Researcher: The target is a protein with a cold-shock domain, from an Acidimicrobiaceae bacterium, and the binder is a nanobody.

Target sequence: MSEEIGTVIWFDQKKGFGFVKVLTPDSEFLNKEVFVHYSNIEAESSFKKLYPGESVSLNVEKNPEGSDKEFSSSNIRGVLGLPLLVDNQDYIYRPIKKRKDNEVGGQEEDESTQEE

Starting nanobody: DVQLVESGGGLVQAGGSLRVSCAASGRTSRTVLMGWFRQAPGKEREFVAAIIVLLRTTYYADSVKGRFTISRDSAKNTVYLQMNSLKPEDTAVYYCAAQGYGNDIDEYDPDGYDYWGQGTQVTVSS

Here is the predicted structure of the unmutated complex.
């Protein structure tokens, strides 16, 4: 188990999982894309979620060969003890994915539910 | 950059069983969803079953629930659809599909799947 810092690449709020890219300098996990699950997010909010581009601290370990996931994560939290974006008292964050094909701009999504 | 190859289709009598397989190759590390769709002649492609590969959560169309089982062999990057108690209305081309991460998952919507196999024919005789 290793303490790492990374950035959230993607997180599906309804399904409750996503990936973090590890950015810790000189880490054995540097640049690895690590599975994250909502149950391991240390947030005060009842809706445990992460936002694309958010920085996080997390513990990472390598799984045995043949596993569905190359890496496991736990204790996903704000960097340096800072609150996660979901715990911001003054703002609600609503990510909108940029279009690639010149379609009409993105729509805000309902963030009220998570699935197991 | 992900290739999907179905196998195991064939002719089977009503009430029988058949297992179809979907082998994934290429850049599979970012695949989060694999599913099965089917298309009968003159009909739209319809959802059959899906699995969120990293959670092992499964989903089924109502018409196949209790009869079909989706499963995965992670070591082989292969998804199976075990089809029991087959009916003539199950006759279709069965397509394997997969979604990489980056977009919201909607397991029922074929437009959400990025990669598709060429399909395998399943024919259920009465």
């Amino acid at each position: 188990m290793s303490e790492e810092i990374g950035t959230v690449i993607w997180f599906d709020q309804k399904k409750g999982f996503g990936f973090v890219k590890v950015l810790t300098p000189d880490s054995e996990f540097l640049n690895k894309e690590v599975f994250v699950h909502y149950s391991n997010i240390e947030a005060e909010s009842s809706f445990k979620k992460l936002y694309p581009g958010e920085s996080v601290s997390l513990n990472v370990e390598k799984n045995p060969e043949g596993s569905d996931k190359e890496f496991s994560s736990s204790n996903i939290r704000g960097v340096l003890g800072l609150p996660l974006l979901v715990d911001n008292q003054d703002y609600i964050y609503r990510p909108i994915k940029k279009r690639k094909d010149n379609e009409v701009g993105g729509q805000e999504e309902d963030e009220s539910t998570q699935e197991e | 950059d992900v290739q999907l190859v179905e196998s195991g289709g064939g002719l089977v009598q009503a009430g029988g069983s058949l297992r179809v397989s979907c082998a994934a190759s290429g850049r599979t590390s970012r695949t989060v969803l694999m599913g099965w769709f089917r298309q009968a002649p003159g009909k739209e492609r319809e959802f059959v079953a899906a699995i969120i590969v990293l959670l092992r959560t499964t989903y089924y169309a109502d018409s196949v629930k209790g009869r079909f089982t989706i499963s995965r062999d992670s070591a082989k990057n292969t998804v199976y659809l075990q089809m029991n108690s087959l009916k003539p209305e199950d006759t279709a081309v069965y397509y394997c599909a997969a979604q990489g991460y980056g977009n919201d998952i909607d397991e029922y919507d074929p437009d959400g799947y990025d990669y598709w196999g060429q399909g395998t024919q399943v024919t259920v005789s009465s």

Where is the site?

Modeller: It spans strands bearing the target's W10, F17, F19 and F35, with charged residues such as K15, D68 and K97 in the loops. Numbering is sequential along each chain, without an antibody scheme. Every structure and outcome here is computed, with no lab measurement behind it.

Researcher: Is the pair G102→L and D104→W deleterious to binding?

Modeller: Yes, severely, in the prediction. In the binder's CDR3, G102 makes a backbone hydrogen bond to target K97, while D104 sits near the like charges of target D12 and E109. The variant has no reliable pose. Two bulky side chains may crowd this loop, though either could be responsible.

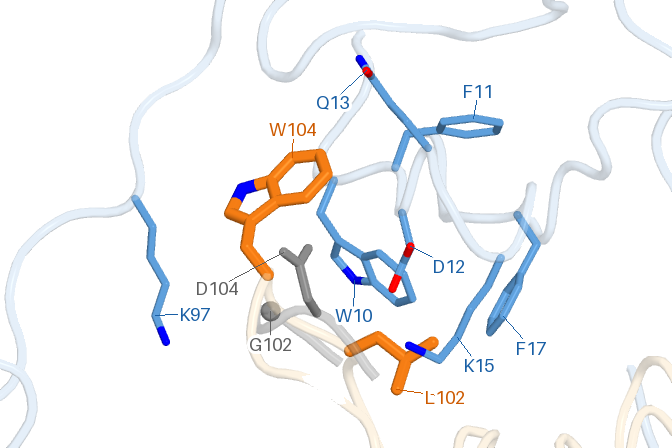
Binder edits D104→W and G102→L near target W10, D12 and K97, with old side chains gray, new ones orange and target residues blue. These views use one predicted model apiece and draw its polar contacts as dashes; some don't hold up in repeat predictions, and the text doesn't count them.

Researcher: I'm planning L55→F, D104→S and I105→A. What happens to binding?

Modeller: Predicted binding falls sharply, and no dependable pose remains. L55 in CDR2 rests on target F17 and F35. I105 in CDR3 lies against target W10, D12, K15 and F17, a surface alanine could hardly cover. Removing the charge at 104 does not rescue the combination.

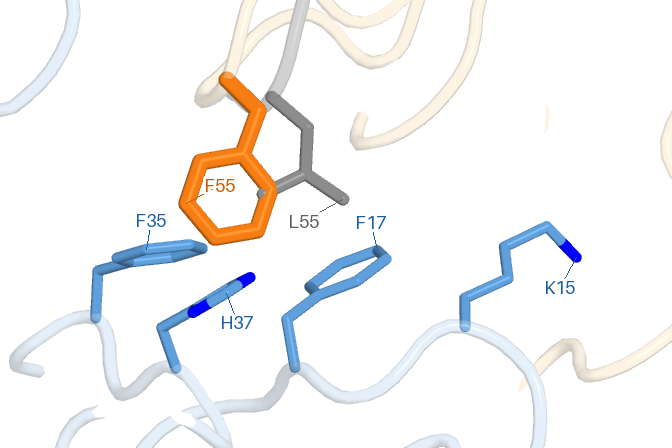
L55→F near target F17, F35 and H37.

Researcher: How does L55→W with I105→E stack up against the current lead?

Modeller: Far behind, with no convincing modelled complex. Tryptophan may be too large for the leucine's place on target F17 and F35. Glutamate would put a negative charge against the target's rings and beside its D12. Either could explain the loss.

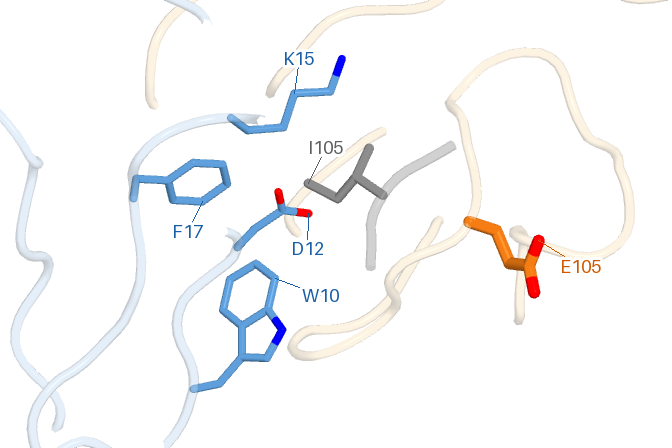
I105→E, laid onto the earlier design's pose, near target W10, D12, K15 and F17.

Researcher: Would you expect L55→F, R56→I and G102→A to help the binder engage?

Modeller: No, they should hinder it greatly, and the placement becomes uncertain. Isoleucine cannot keep the salt bridge from R56 in CDR2 to target D68. The design also enlarges L55 and adds a side chain at 102, so the cause is unresolved.

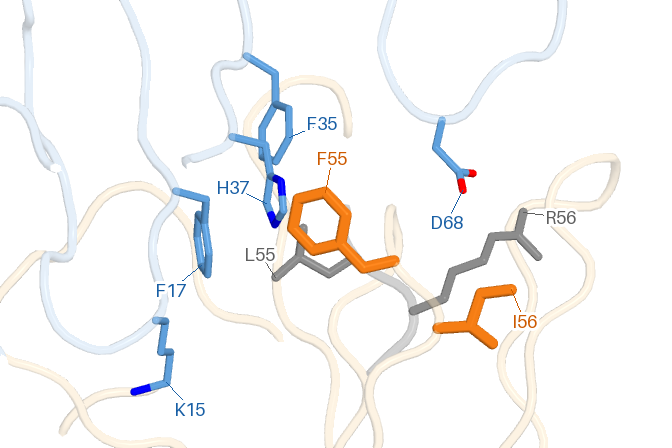
L55→F and R56→I near target F17, F35 and D68.

Researcher: Is binding gained or reduced with Y101→W, D104→G and E107→S?

Modeller: Much reduced, by prediction. In CDR3, Y101 covers target I9, W10 and F19 and hydrogen-bonds to E33, while E107 pairs with target K15. These edits enlarge the ring, remove that pairing and may loosen the loop. With no trustworthy pose, I can't apportion the effects.

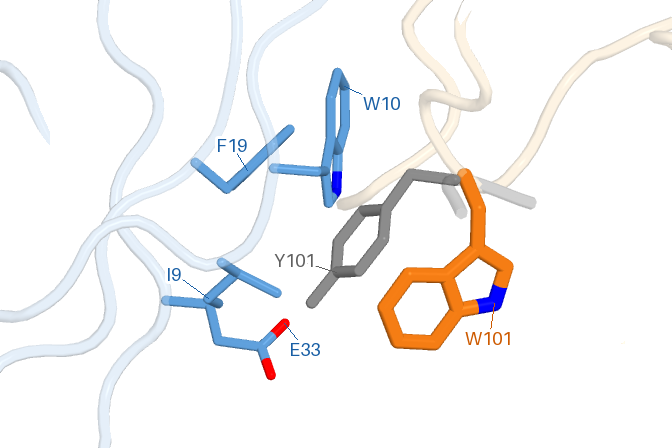
Y101→W near target I9, W10, F19 and E33.

Researcher: My colleague thinks L54→E with I105→V binds more poorly than the current lead. Is that true?

Modeller: Yes, the prediction agrees. At 54 in CDR2, glutamate keeps the leucine's contacts with target F19, F35 and K69 but loses D68, perhaps through repulsion. The binder's framework also loses R72's salt bridge to D68 and S74's hydrogen bond to target G66. The shorter V105 stops packing on target D12, though its backbone bond there survives.

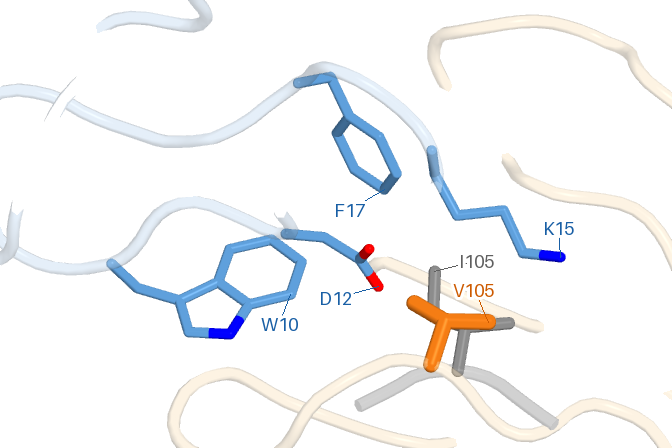
I105→V near target W10, D12, K15 and F17.

Researcher: Is G102→F alone deleterious?

Modeller: Yes, strongly, as modelled, and no credible pose emerges. The glycine's bond to target K97 needs only backbone, so I infer that this spot lacks room for a side chain or needs glycine's flexibility. That also fits the earlier designs with leucine and alanine here.

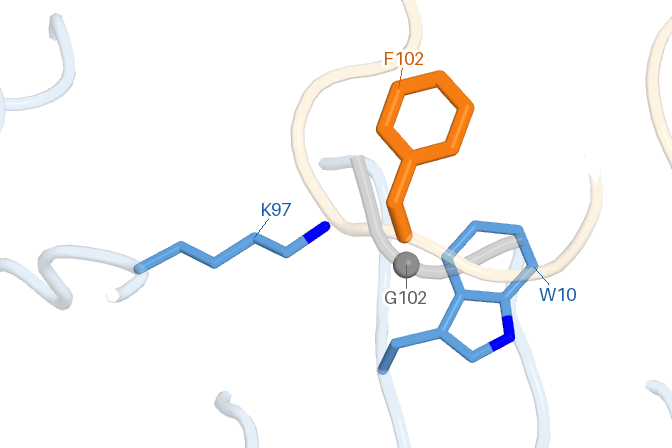
G102→F near target W10 and K97.

Researcher: Suppose I introduce Y101→L. What happens?

Modeller: Predicted binding decreases. Leucine still touches target W10 and F19, but loses I9 and the hydrogen bond to E33. It may cover this patch less well than a flat ring, although ring and hydroxyl are removed together here.

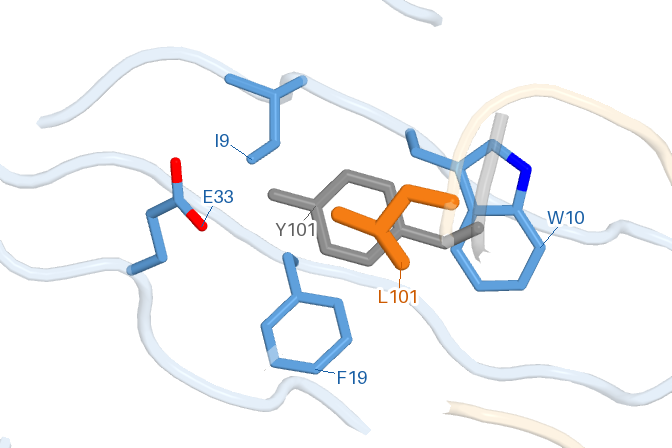
Y101→L near target I9, W10, F19 and E33.

Researcher: How does V53→L, Y101→F and N103→F compare with the current lead?

Modeller: It is predicted to be ahead, and all three edits carry forward. F101 keeps target I9, W10 and F19 without the E33 bond, suggesting the ring matters more than the hydroxyl. In CDR3, F103 trades a hydrogen bond to target K97 for packing there and a backbone bond to W10. In CDR2, V53 only grazed target D68, and L53 has no lasting contact. Binder D104 now leans on target D12, while S74 loses its contacts. No single edit can take the credit.

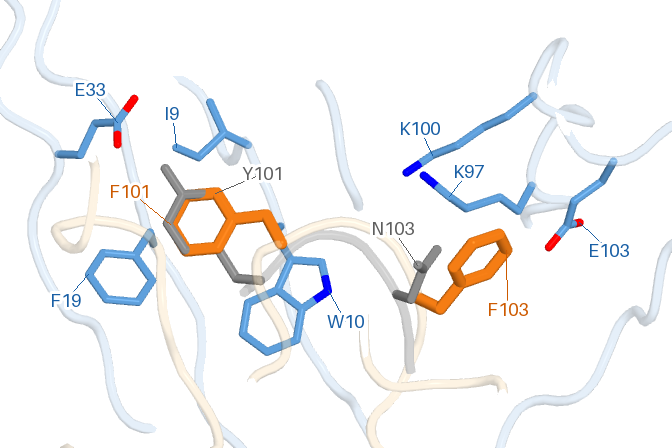
Y101→F and N103→F near target I9, W10, F19, E33 and K97.

Researcher: Would you expect V32→S, L55→E and E107→W to help?

Modeller: No, they should impair engagement badly, leaving no reliable pose. V32 in CDR1 sits on target W10 and F17. Making both it and L55 polar probably suits the aromatic face poorly, and tryptophan at 107 cannot form the salt bridge to target K15.

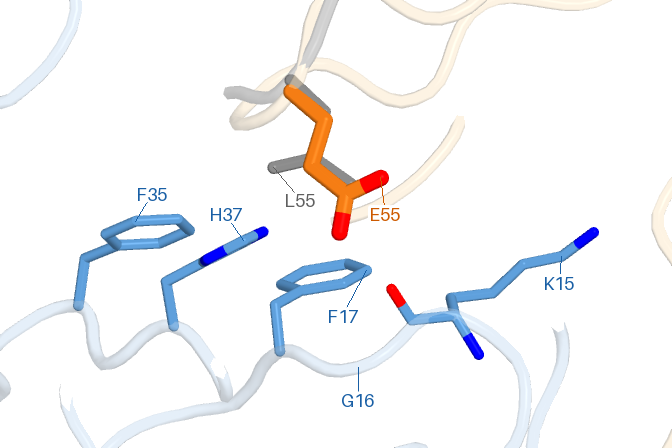
L55→E, laid onto the earlier design's pose, near target K15, F17 and F35.

Researcher: Is binding gained or reduced with R56→G and F101→Y?

Modeller: Reduced, in the prediction. Tyrosine regains the hydrogen bond to target E33, but G56 loses the D68 salt bridge, and binder D104 no longer packs on target D12. The missing arginine is a plausible cause, though it isn't isolated. Restoring a hydrogen bond need not improve a design.

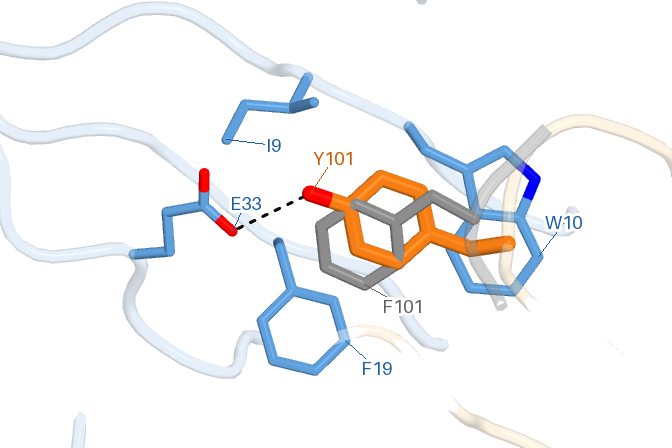
F101→Y near target I9, W10, F19 and E33.

Researcher: Is my colleague right that V32→F binds more poorly than the current lead?

Modeller: Yes, far more poorly by prediction, with no settled placement. Valine fits against target W10 and F17, where a phenyl ring probably lacks space. An aromatic surface does not welcome another ring everywhere.

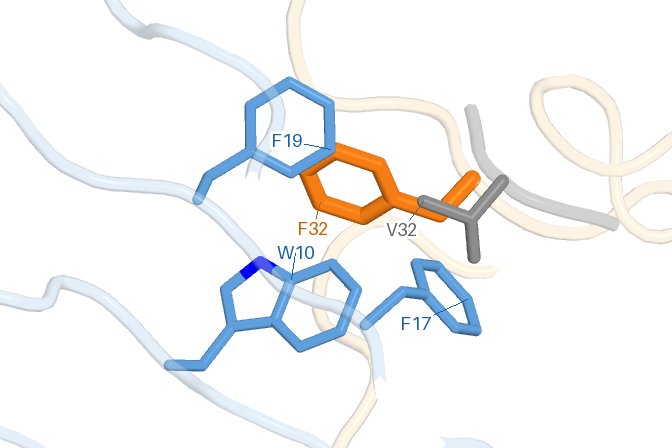
V32→F near target W10, F17 and F19.

Researcher: Is F103→L deleterious?

Modeller: No, it is predicted to be about neutral, and the current lead keeps F103. Leucine only brushes target W10 and K97, without the earlier backbone bond or firm packing. Those contacts apparently contribute little.

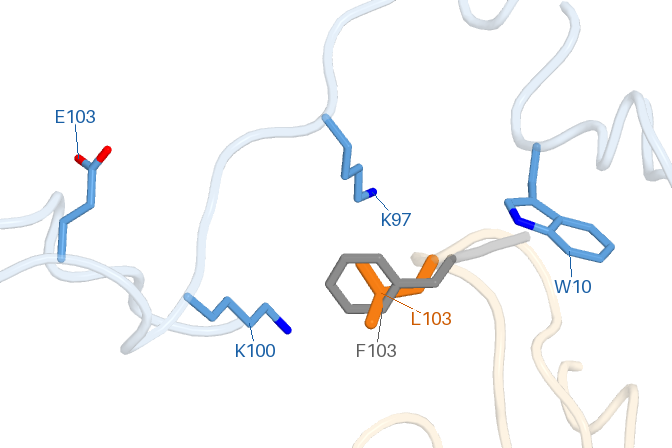
F103→L near target W10 and K97.

Researcher: I'm planning L54→P with F103→N. What happens to binding?

Modeller: Predicted binding increases, and both edits join the current lead. P54 trades target F19 for F17, keeping F35 and K69, including the backbone bond to K69. N103 again hydrogen-bonds to target K97. Binder V32 reaches target F19, R56 packs on D68 and S74 regains its bond to D68, while D104 loses its packing on D12. Proline may stiffen CDR2 in a useful shape, but its share is not separable.

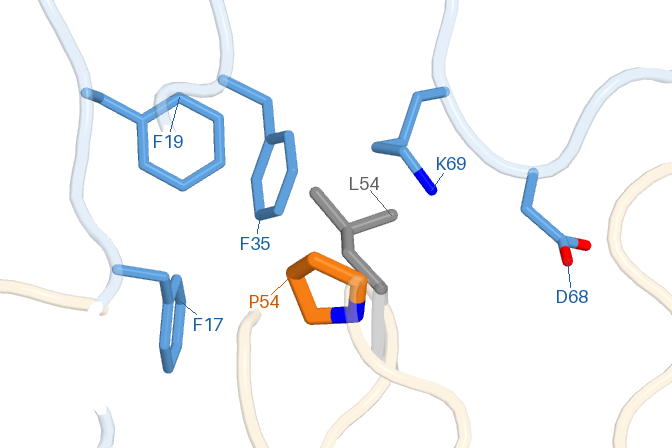
L54→P near target F17, F19, F35, D68 and K69.

Researcher: How does R30→N with P54→M stack up?

Modeller: Far behind the current lead, as computed. In CDR1, N30 loses arginine's salt bridge to target E33. M54 touches only target F19, giving up F17, F35 and K69. Binder V32 also leaves F19, and R56 stops packing on D68. The binder seems to sit differently, which either edit could cause.

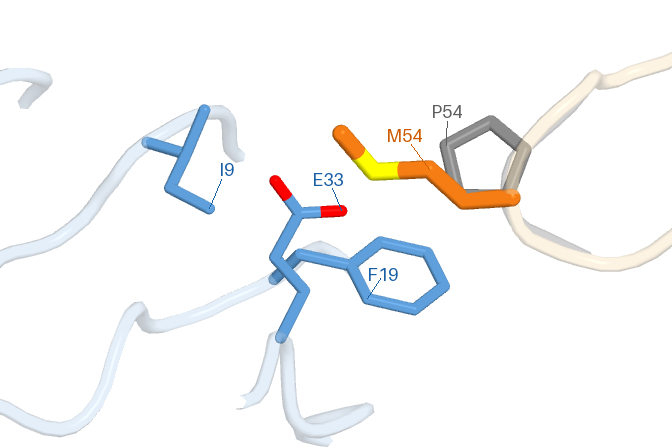
P54→M, with the old binder laid onto the new pose, near target I9, F19 and E33.

Researcher: Would you expect P54→I and E107→S to help?

Modeller: No, they should hinder engagement greatly, and no pose is convincing. Branched isoleucine may not fit as proline does against target F17, F35 and K69. Serine also removes the charge that pairs with target K15, so both edits are suspect.

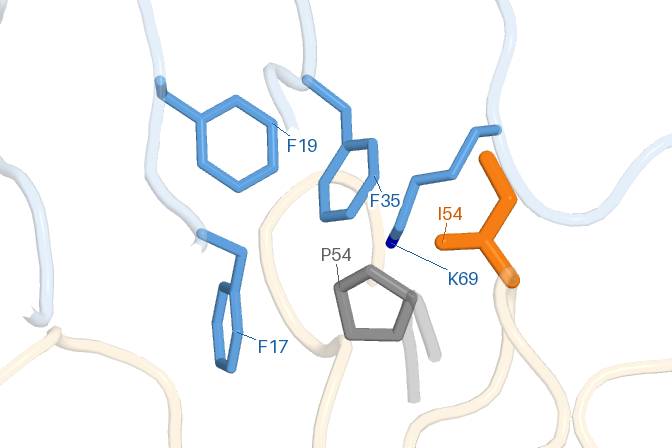
P54→I near target F17, F19, F35 and K69.

Researcher: Is binding gained or reduced with G100→D?

Modeller: Gained, in the prediction, so the edit is kept. Neither residue at this CDR3 position touches the target steadily, and binder V32 even loses its contact with target W10. The contacts don't explain the gain, though an effect on loop shape is possible.

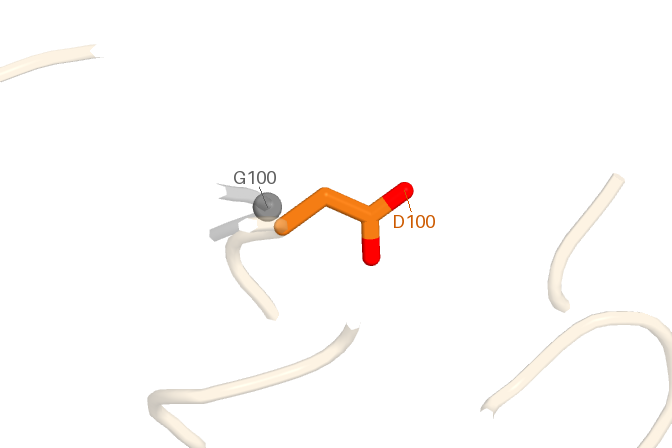
G100→D, with no target residue close enough to be drawn.

Researcher: Which design is best overall?

Modeller: That one, carrying V53→L, L54→P, G100→D and Y101→F, with N103 back as it began. It is predicted to bind far better than the start, with a confidently modelled interface.

Final nanobody: DVQLVESGGGLVQAGGSLRVSCAASGRTSRTVLMGWFRQAPGKEREFVAAIILPLRTTYYADSVKGRFTISRDSAKNTVYLQMNSLKPEDTAVYYCAAQDFGNDIDEYDPDGYDYWGQGTQVTVSS

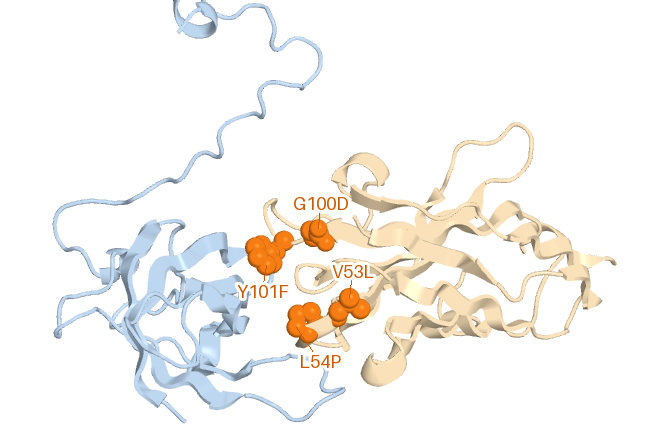
The whole final complex, with the target pale blue, the binder pale orange and side chains that differ from the start as orange spheres.

Researcher: What does this target want from a binder?

Modeller: The predictions favor closely fitted nonpolar side chains over the target's W10, F17, F19 and F35. That means a small valine at binder position 32, proline at 54, leucine at 55, a phenyl ring at 101 and isoleucine at 105, alongside the unedited I52. They favor glycine at 102 and aspartate at 100, while 103 appears tolerant.

Around that core, the favored designs keep complementary charges: binder R30 with target E33, R56 and R72 with D68, and E107 with K15. The predictions argue against bulk at 32 or 102, where single edits give the clearest evidence, and against leucine in place of the ring at 101. Less certainly, since those edits came in groups, they suggest avoiding large rings at 55, acidic residues at 54, 55 or 105, and the loss of the surrounding salt bridges.